Biochemist: The target is chorismate mutase from Streptomyces: MTTTTAAGTERSTSATGTAAPTGTPADRTAAPADKTAAPAGTPADKTGARTDEAAELITGARERIDALDDRIIGLIQERMAVSAVIQQARITSGGRRVNLSREMEVLGRYRRELGKPGTALALTLLELCRGRI

The starting minibinder is: NDFDEEIYDKLFKYALKLFIEELEENEGSENIEEIIDELEDEFEEFMKFIYKLFKEEIKEEGEEGLEEGEEYFRRKRRKYKRIFRRLRRKYRR

This is the structural model for those sequences.
Amino acid sequence: MTTTTAAGTERSTSATGTAAPTGTPADRTAAPADKTAAPAGTPADKTGARTDEAAELITGARERIDALDDRIIGLIQERMAVSAVIQQARITSGGRRVNLSREMEVLGRYRRELGKPGTALALTLLELCRGRI
Amino acid sequence: NDFDEEIYDKLFKYALKLFIEELEENEGSENIEEIIDELEDEFEEFMKFIYKLFKEEIKEEGEEGLEEGEEYFRRKRRKYKRIFRRLRRKYRR
Repeated sequence: MTTTTAAGTERSTSATGTAAPTGTPADRTAAPADKTAAPAGTPADKTGARTDEAAELITGARERIDALDDRIIGLIQERMAVSAVIQQARITSGGRRVNLSREMEVLGRYRRELGKPGTALALTLLELCRGRI
Repeated sequence: NDFDEEIYDKLFKYALKLFIEELEENEGSENIEEIIDELEDEFEEFMKFIYKLFKEEIKEEGEEGLEEGEEYFRRKRRKYKRIFRRLRRKYRR
């Protein structure tokens, strides 16, 4: 049994986990001390904050949330595509009886990891992955 | 009810929809009654699984809602038993 390990996959570095850099702004965020260089143009009105510092922090966090949402949506779309392959294979093999064992595993996993809202999320994912068929 | 009936209703409706689609795909099959029996067994296993999720919720959050949930699952068991009887009648023709 030869594990053809794409060695890079096990070495996804800890650098991928730097979601909260401590006080050193990356060059992807606005330059430091840049209240004048990039006025939000939409300070407290859009963020609900009452200071420029809070508004900037909220705006930056929202950009990170938007990036996370892009990744989540992409993963869901990939899950939908993989599910379509599985469904086609089941149909091609002549599988006729609906079997909910996989659905129960998914529901249980999401419930364990995310609690009751996770069950609802998993159901939505299951519906997305089968609703087109 | 204090526990979330809506999510459980949606889960059962999801499963029933899949089973109805399979029955429609097998309409006219010589062994349709065997297929319906197998689907009802699978639905009962699914209901047991959902009941287990409810019991885990009660264990984690205390027993508020326990009686309401037990009655809900008792009602659902009777409801789906009746639905499968109706499906058998529909496809026996």

Structural biologist: Every structure and outcome here is a computed prediction, not a measurement.

Biochemist: Binder Ile7 rests on target Ala120, and binder Lys10 grazes target Leu123. Is Ile7→Leu + Lys10→Arg likely to hurt the interaction?

Structural biologist: No, it is predicted to help, and this becomes the working design. Leu7 spreads across target Lys116, Thr119 and Ala120, while Arg10 lies against Leu123, hydrogen-bonds to Thr124 and forms a salt bridge with Glu127. Broader packing, the new polar contacts or both could explain the gain.

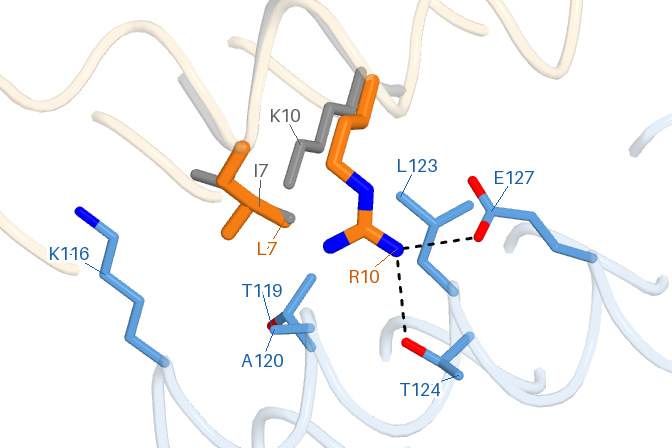
Ile7→Leu + Lys10→Arg, with old side chains gray, new ones orange, and target residues, including Ala120, Thr124 and Glu127, blue. These views use one predicted model apiece and draw its polar contacts as dashes; the discussion ignores those that don't recur across predictions.

Biochemist: Binder Tyr14 touches target Glu103, Leu123, Leu126, Glu127 and Arg130, and binder Glu57 pairs with target Lys116. How does Tyr14→Arg + Glu57→Asp fare?

Structural biologist: About equally in the predictions, so the working design stands. Arg14 gains a salt bridge to target Glu103, and Asp57 shifts its bridge to Arg111. Repulsion between Arg14 and target Arg130 may offset any benefit.

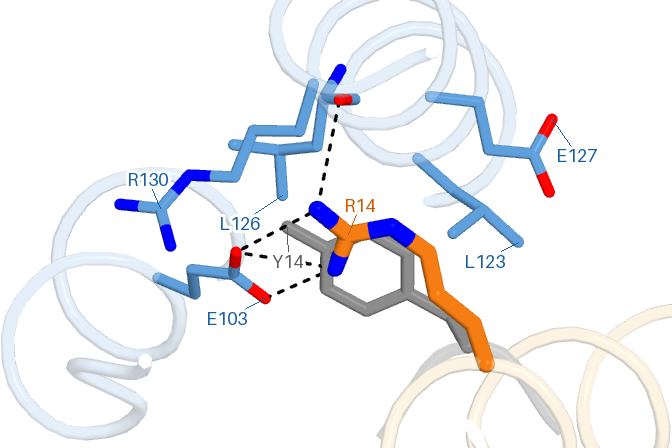
Tyr14→Arg beside target Glu103, Leu126 and Arg130.

Biochemist: Is Arg10→Trp + Tyr14→Met, replacing two residues that meet target Leu123 and Glu127, predicted to bind more strongly?

Structural biologist: No, far more weakly, and it is dropped. The modelled placement is too uncertain for contacts to explain why.

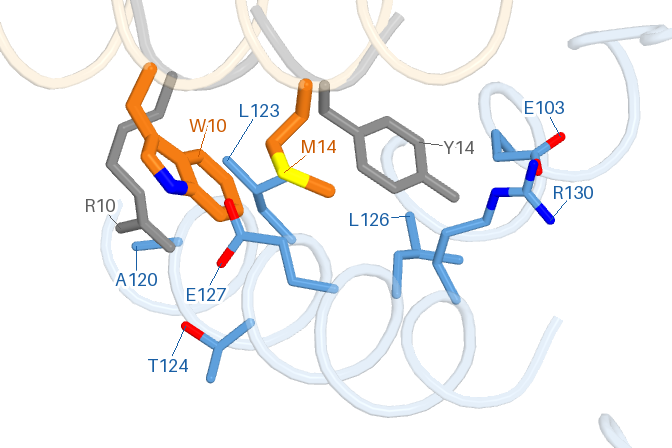
Arg10→Trp + Tyr14→Met laid onto the working design's pose, near target Leu123 and Glu127.

Biochemist: Binder Glu38 and Glu57 form salt bridges with target Arg97 and Lys116, respectively. Would Glu38→Gln + Glu57→Ala hurt?

Structural biologist: Yes, it is predicted to, so both glutamates stay. The neutral replacements lose both bridges, which probably costs more than binder Glu63 recovers by pairing with target Lys116.

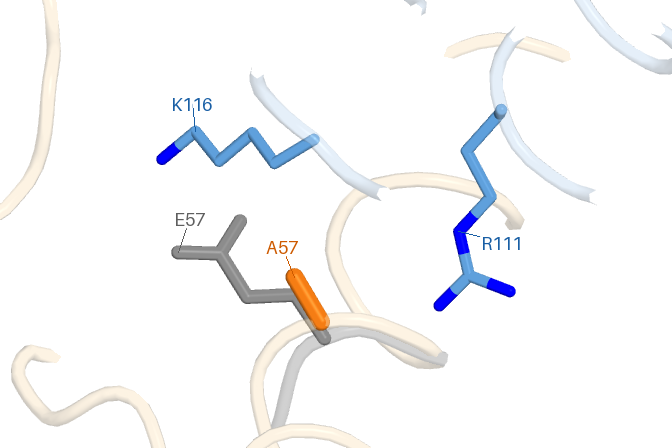
Glu57→Ala near target Arg111 and Lys116.

Biochemist: Binder Ile35 brushes target Arg97, and binder Phe49 sits on target Met104 and Leu107. How does Ile35→Trp + Phe49→Trp compare?

Structural biologist: It is predicted to do about as well, and neither is kept. Trp35 reaches target Arg96 and Trp49 adds Gly108, but the extra bulk apparently buys little.

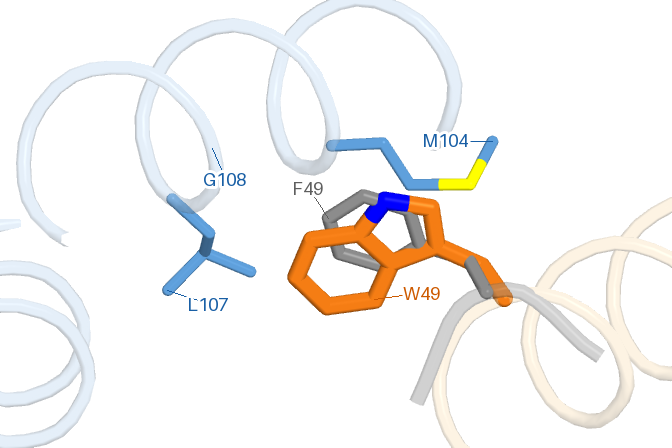
Phe49→Trp with target Met104, Leu107 and Gly108.

Biochemist: Beside Phe49 on the binder's second helix, Phe46 covers target Leu100, Met104 and Leu107. Is Phe46→Gln + Phe49→Val expected to bind more strongly?

Structural biologist: No, much more weakly, so the rings stay. Both positions lose target Leu107, although Gln46 hydrogen-bonds to Ser101. A polar side chain and a small one probably cover this hydrophobic patch poorly.

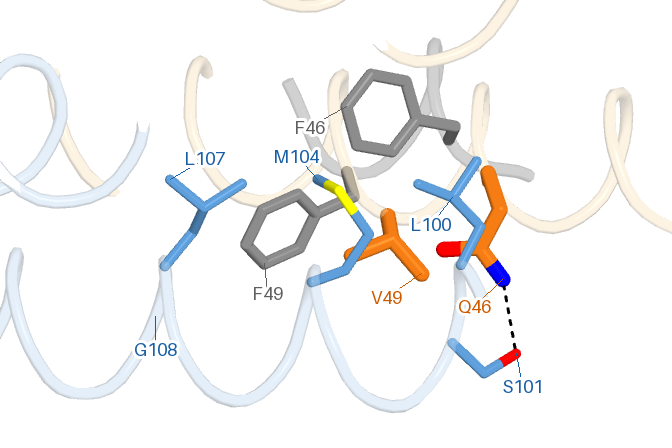
Phe46→Gln + Phe49→Val with target Leu100, Ser101, Met104 and Leu107.

Biochemist: Binder Ala15 and Leu39 only skim target Leu100 and Val98, respectively. Is Ala15→Phe + Leu39→Phe likely to do harm?

Structural biologist: No, the predicted interaction stays about the same, and the working design is unchanged. Phe15 settles against target Leu100 and Phe39 against Arg96, but binder Phe19 loses target Val98, so gains and losses may cancel.

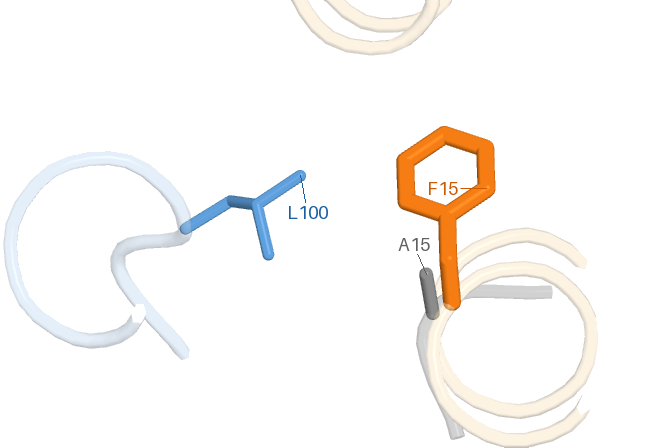
Ala15→Phe beside target Leu100.

Biochemist: Binder Leu11 touches target Leu107 and Leu123, and binder Glu21 pairs with target Arg130. Does Leu11→Trp + Glu21→Asp strengthen predicted binding?

Structural biologist: No, it weakens it greatly and is discarded. Trp11 adds target Thr119, Ala122 and Leu126, while Asp21 loses the salt bridge. The large ring may fit poorly despite its wider reach, though this pair cannot isolate that.

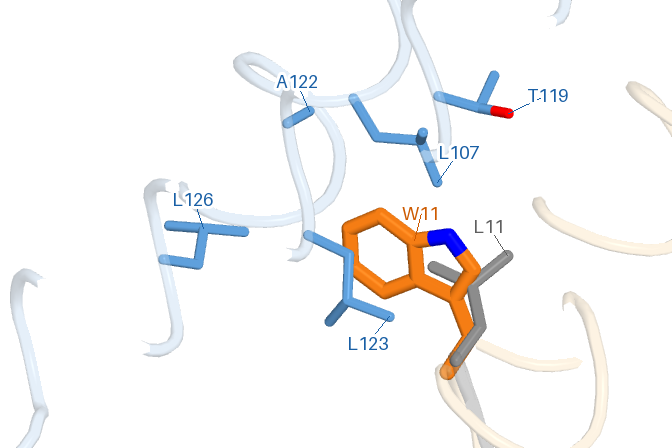
Leu11→Trp among target Leu107, Thr119, Ala122, Leu123 and Leu126.

Biochemist: Would Glu21→Ile + Ile35→Ser hurt, given that bridge to target Arg130 and the light touch on Arg97?

Structural biologist: No, little change is predicted, and neither is adopted. Ser35 still grazes target Arg97, and Ile21 makes no lasting contact. The bridge seems dispensable, which points suspicion at Trp11 in the previous variant.

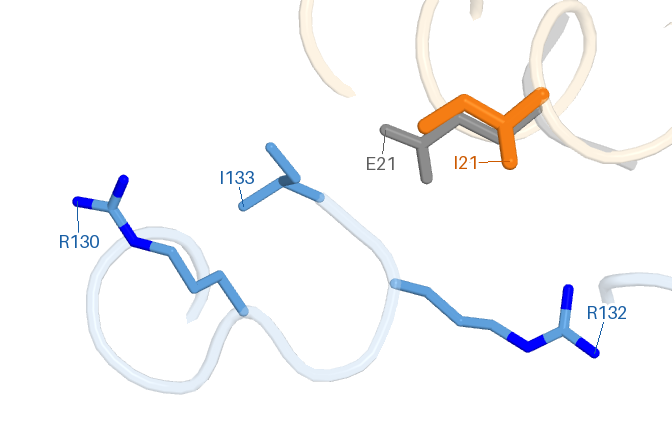
Glu21→Ile near target Arg130, Arg132 and Ile133.

Biochemist: Binder Glu22 and Glu42 hydrogen-bond to a target loop's backbone, at Val98 and Leu100 respectively. How does Glu22→Asp + Glu42→Asp fare?

Structural biologist: About equally by prediction, so the glutamates remain. Asp22 keeps its hydrogen bond, whereas Asp42 loses its own. New contacts elsewhere, including binder Asp4 with target Lys116, may compensate.

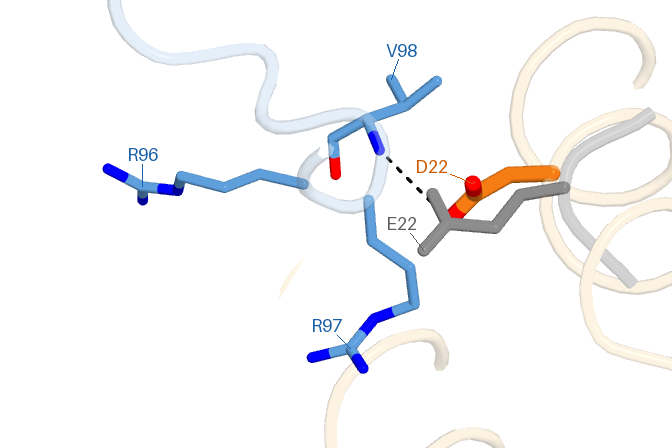
Glu22→Asp with target Arg96, Arg97 and Val98.

Biochemist: Binder Phe19 lies on target Val98 and Leu100, and binder Tyr14 on the patch around target Leu126. Should we expect tighter binding from Tyr14→Arg + Phe19→Ile?

Structural biologist: No, predicted binding is comparable, and it is set aside. Ile19 hardly reaches the loop, but Arg14 pairs with target Glu103 and hydrogen-bonds to the Leu126 backbone, perhaps balancing the loss.

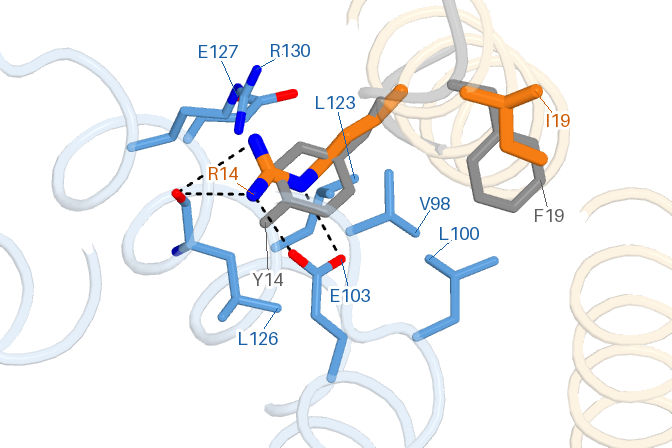
Tyr14→Arg + Phe19→Ile with target Val98, Leu100, Glu103 and Leu126.

Biochemist: Binder Glu22 holds the target's Val98 backbone, and binder Phe46 spans target Leu100, Met104 and Leu107. Is Glu22→Asp + Phe46→Val likely to hurt?

Structural biologist: Yes, the predicted loss is large, so neither stays. Val46 falls short of target Leu107, and Asp22 switches to Arg96. Since Asp22 is tolerated alongside Asp42, the missing ring is the likelier cause.

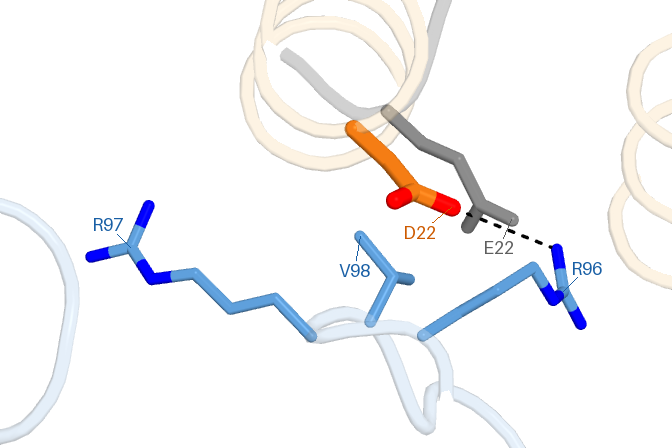
Glu22→Asp near target Arg96, Arg97 and Val98.

Biochemist: Binder Tyr14 reaches from target Glu103 to Arg130, while binder Glu45 just brushes target Met104. How does Tyr14→His + Glu45→Ser compare?

Structural biologist: The prediction is about level, so the working design holds. His14 hydrogen-bonds to target Glu103 and retains Leu123 and Leu126, which may suffice. Ser45 remains marginal.

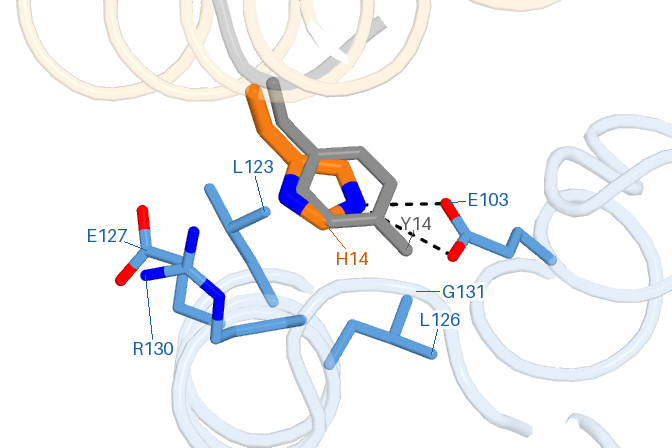
Tyr14→His with target Glu103, Leu123 and Leu126.

Biochemist: Binder Glu42 meets target Asn99 and Leu100, and binder Glu57 pairs with target Lys116. Is Glu42→Trp + Glu57→Lys predicted to bind more strongly?

Structural biologist: No, far more weakly, and it is dropped. Trp42 touches target Leu100, but both it and binder Glu22 lack the earlier hydrogen bonds to the Leu100 and Val98 backbone. Lys57 brings positive charge near target Arg111 and Lys116, so either substitution could be responsible.

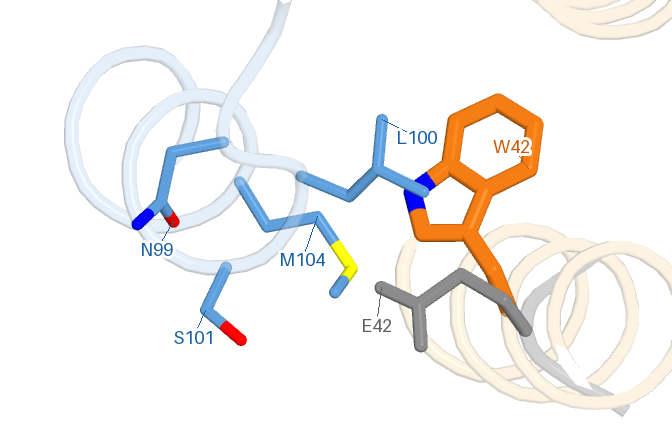
Glu42→Trp with target Asn99, Leu100, Ser101 and Met104.

Biochemist: Binder Leu7 covers target Lys116, Thr119 and Ala120, and binder Arg10 engages target Leu123, Thr124 and Glu127. Would Leu7→Ile + Arg10→Trp do harm?

Structural biologist: Yes, it is expected to, so Leu7 and Arg10 stay. Ile7 retains only target Ala120, and Trp10 hydrogen-bonds to Glu127 but cannot pair with its charge. Both losses plausibly contribute.

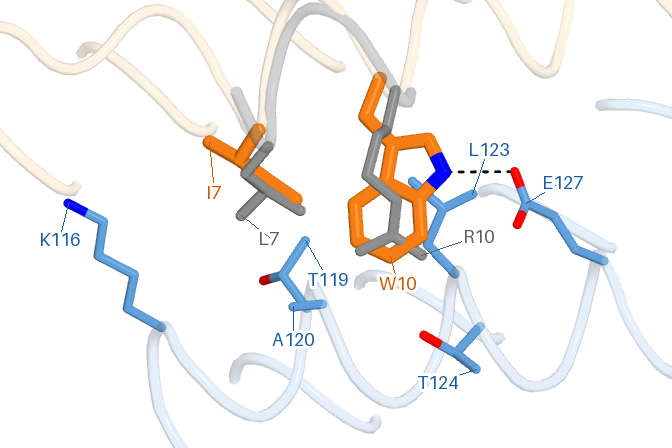
Leu7→Ile + Arg10→Trp with target Lys116, Ala120, Thr124 and Glu127.

Biochemist: With binder Tyr14 on the patch around target Leu123 and Leu126, and binder Glu57 bridging to target Lys116, how does Tyr14→Trp + Glu57→Asp fare?

Structural biologist: It is predicted to fare better and becomes the working design. Trp14 lies against target Glu103, Leu123, Leu126 and Glu127, while Asp57 pairs with Arg111 and still touches Lys116. Asp57 brings no net gain alongside Arg14, suggesting that the broad ring suits these leucines, though neither substitution appears alone.

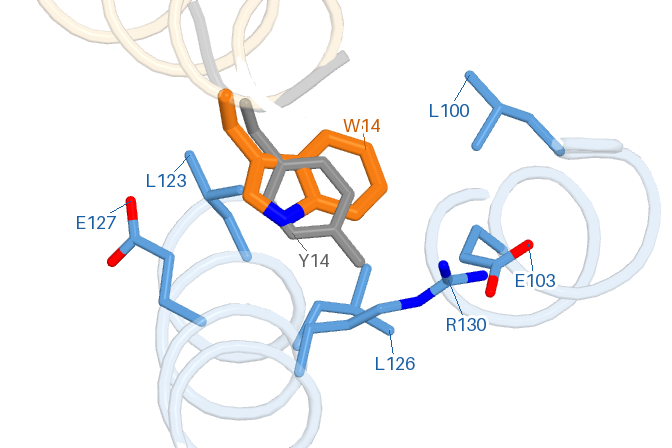
Tyr14→Trp with target Glu103, Leu123, Leu126 and Glu127.

Biochemist: Binder Leu18 rests on target Arg130, and binder Phe49 on target Met104 and Leu107. Does Leu18→Phe + Phe49→Trp strengthen predicted binding?

Structural biologist: No, it weakens it sharply, and neither is kept. Phe18 adds target Val98 and Leu100, and Trp49 keeps the same partners, but binder Phe46 loses target Leu107. Trp49 is tolerated alongside Trp35, so Phe18 or the combined bulk may disturb the fit.

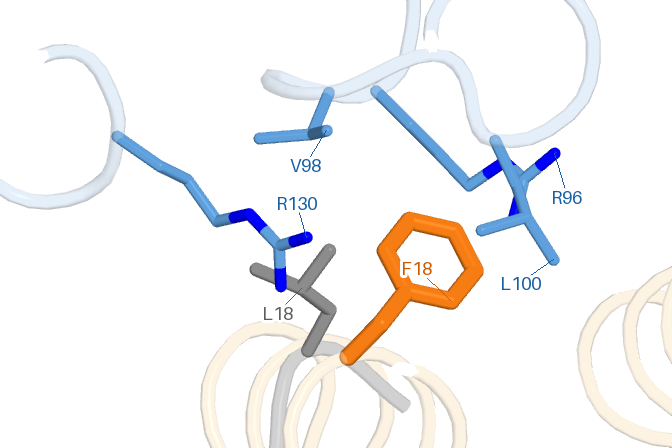
Leu18→Phe with target Arg96, Val98, Leu100 and Arg130.

Biochemist: Which design comes out best overall?

Structural biologist: The predictions favor the one carrying Ile7→Leu + Lys10→Arg + Tyr14→Trp + Glu57→Asp: NDFDEELYDRLFKWALKLFIEELEENEGSENIEEIIDELEDEFEEFMKFIYKLFKEDIKEEGEEGLEEGEEYFRRKRRKYKRIFRRLRRKYRR

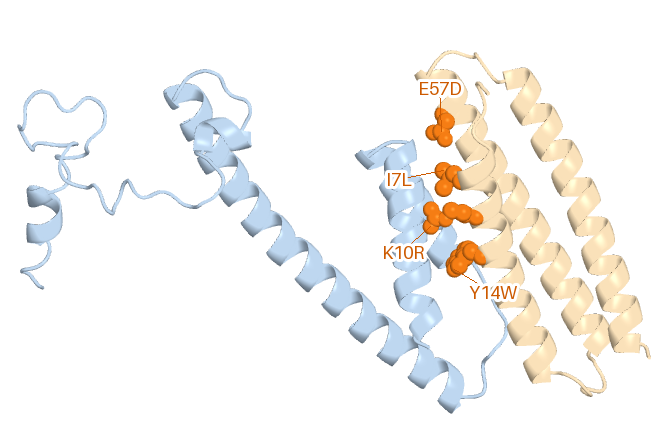
The final complex, with the target pale blue, the binder pale orange and side chains that differ from the start as orange spheres.

Biochemist: What does this target want from a binder?

Structural biologist: The predictions favor a hydrophobic center, with binder Leu11, Phe46 and Phe49 gathered around target Leu107. Along the binder's first helix they favor leucine at 7, arginine at 10 facing target Glu127, and tryptophan at 14, at least together with Asp57.

Around that center they prefer acidic side chains: binder Glu22 and Glu42 on the target loop's backbone, Glu38 facing target Arg97, and Glu56, Asp57 and Glu60 facing target Arg111. Binder positions 21, 35 and 45 look permissive.

Because the substitutions come in pairs, the warnings are inferences. The predictions argue against giving up the ring at 46, putting tryptophan at 10, adding bulk at 11 or 18, and neutralizing or reversing the acidic charges at 38, 42 and 57.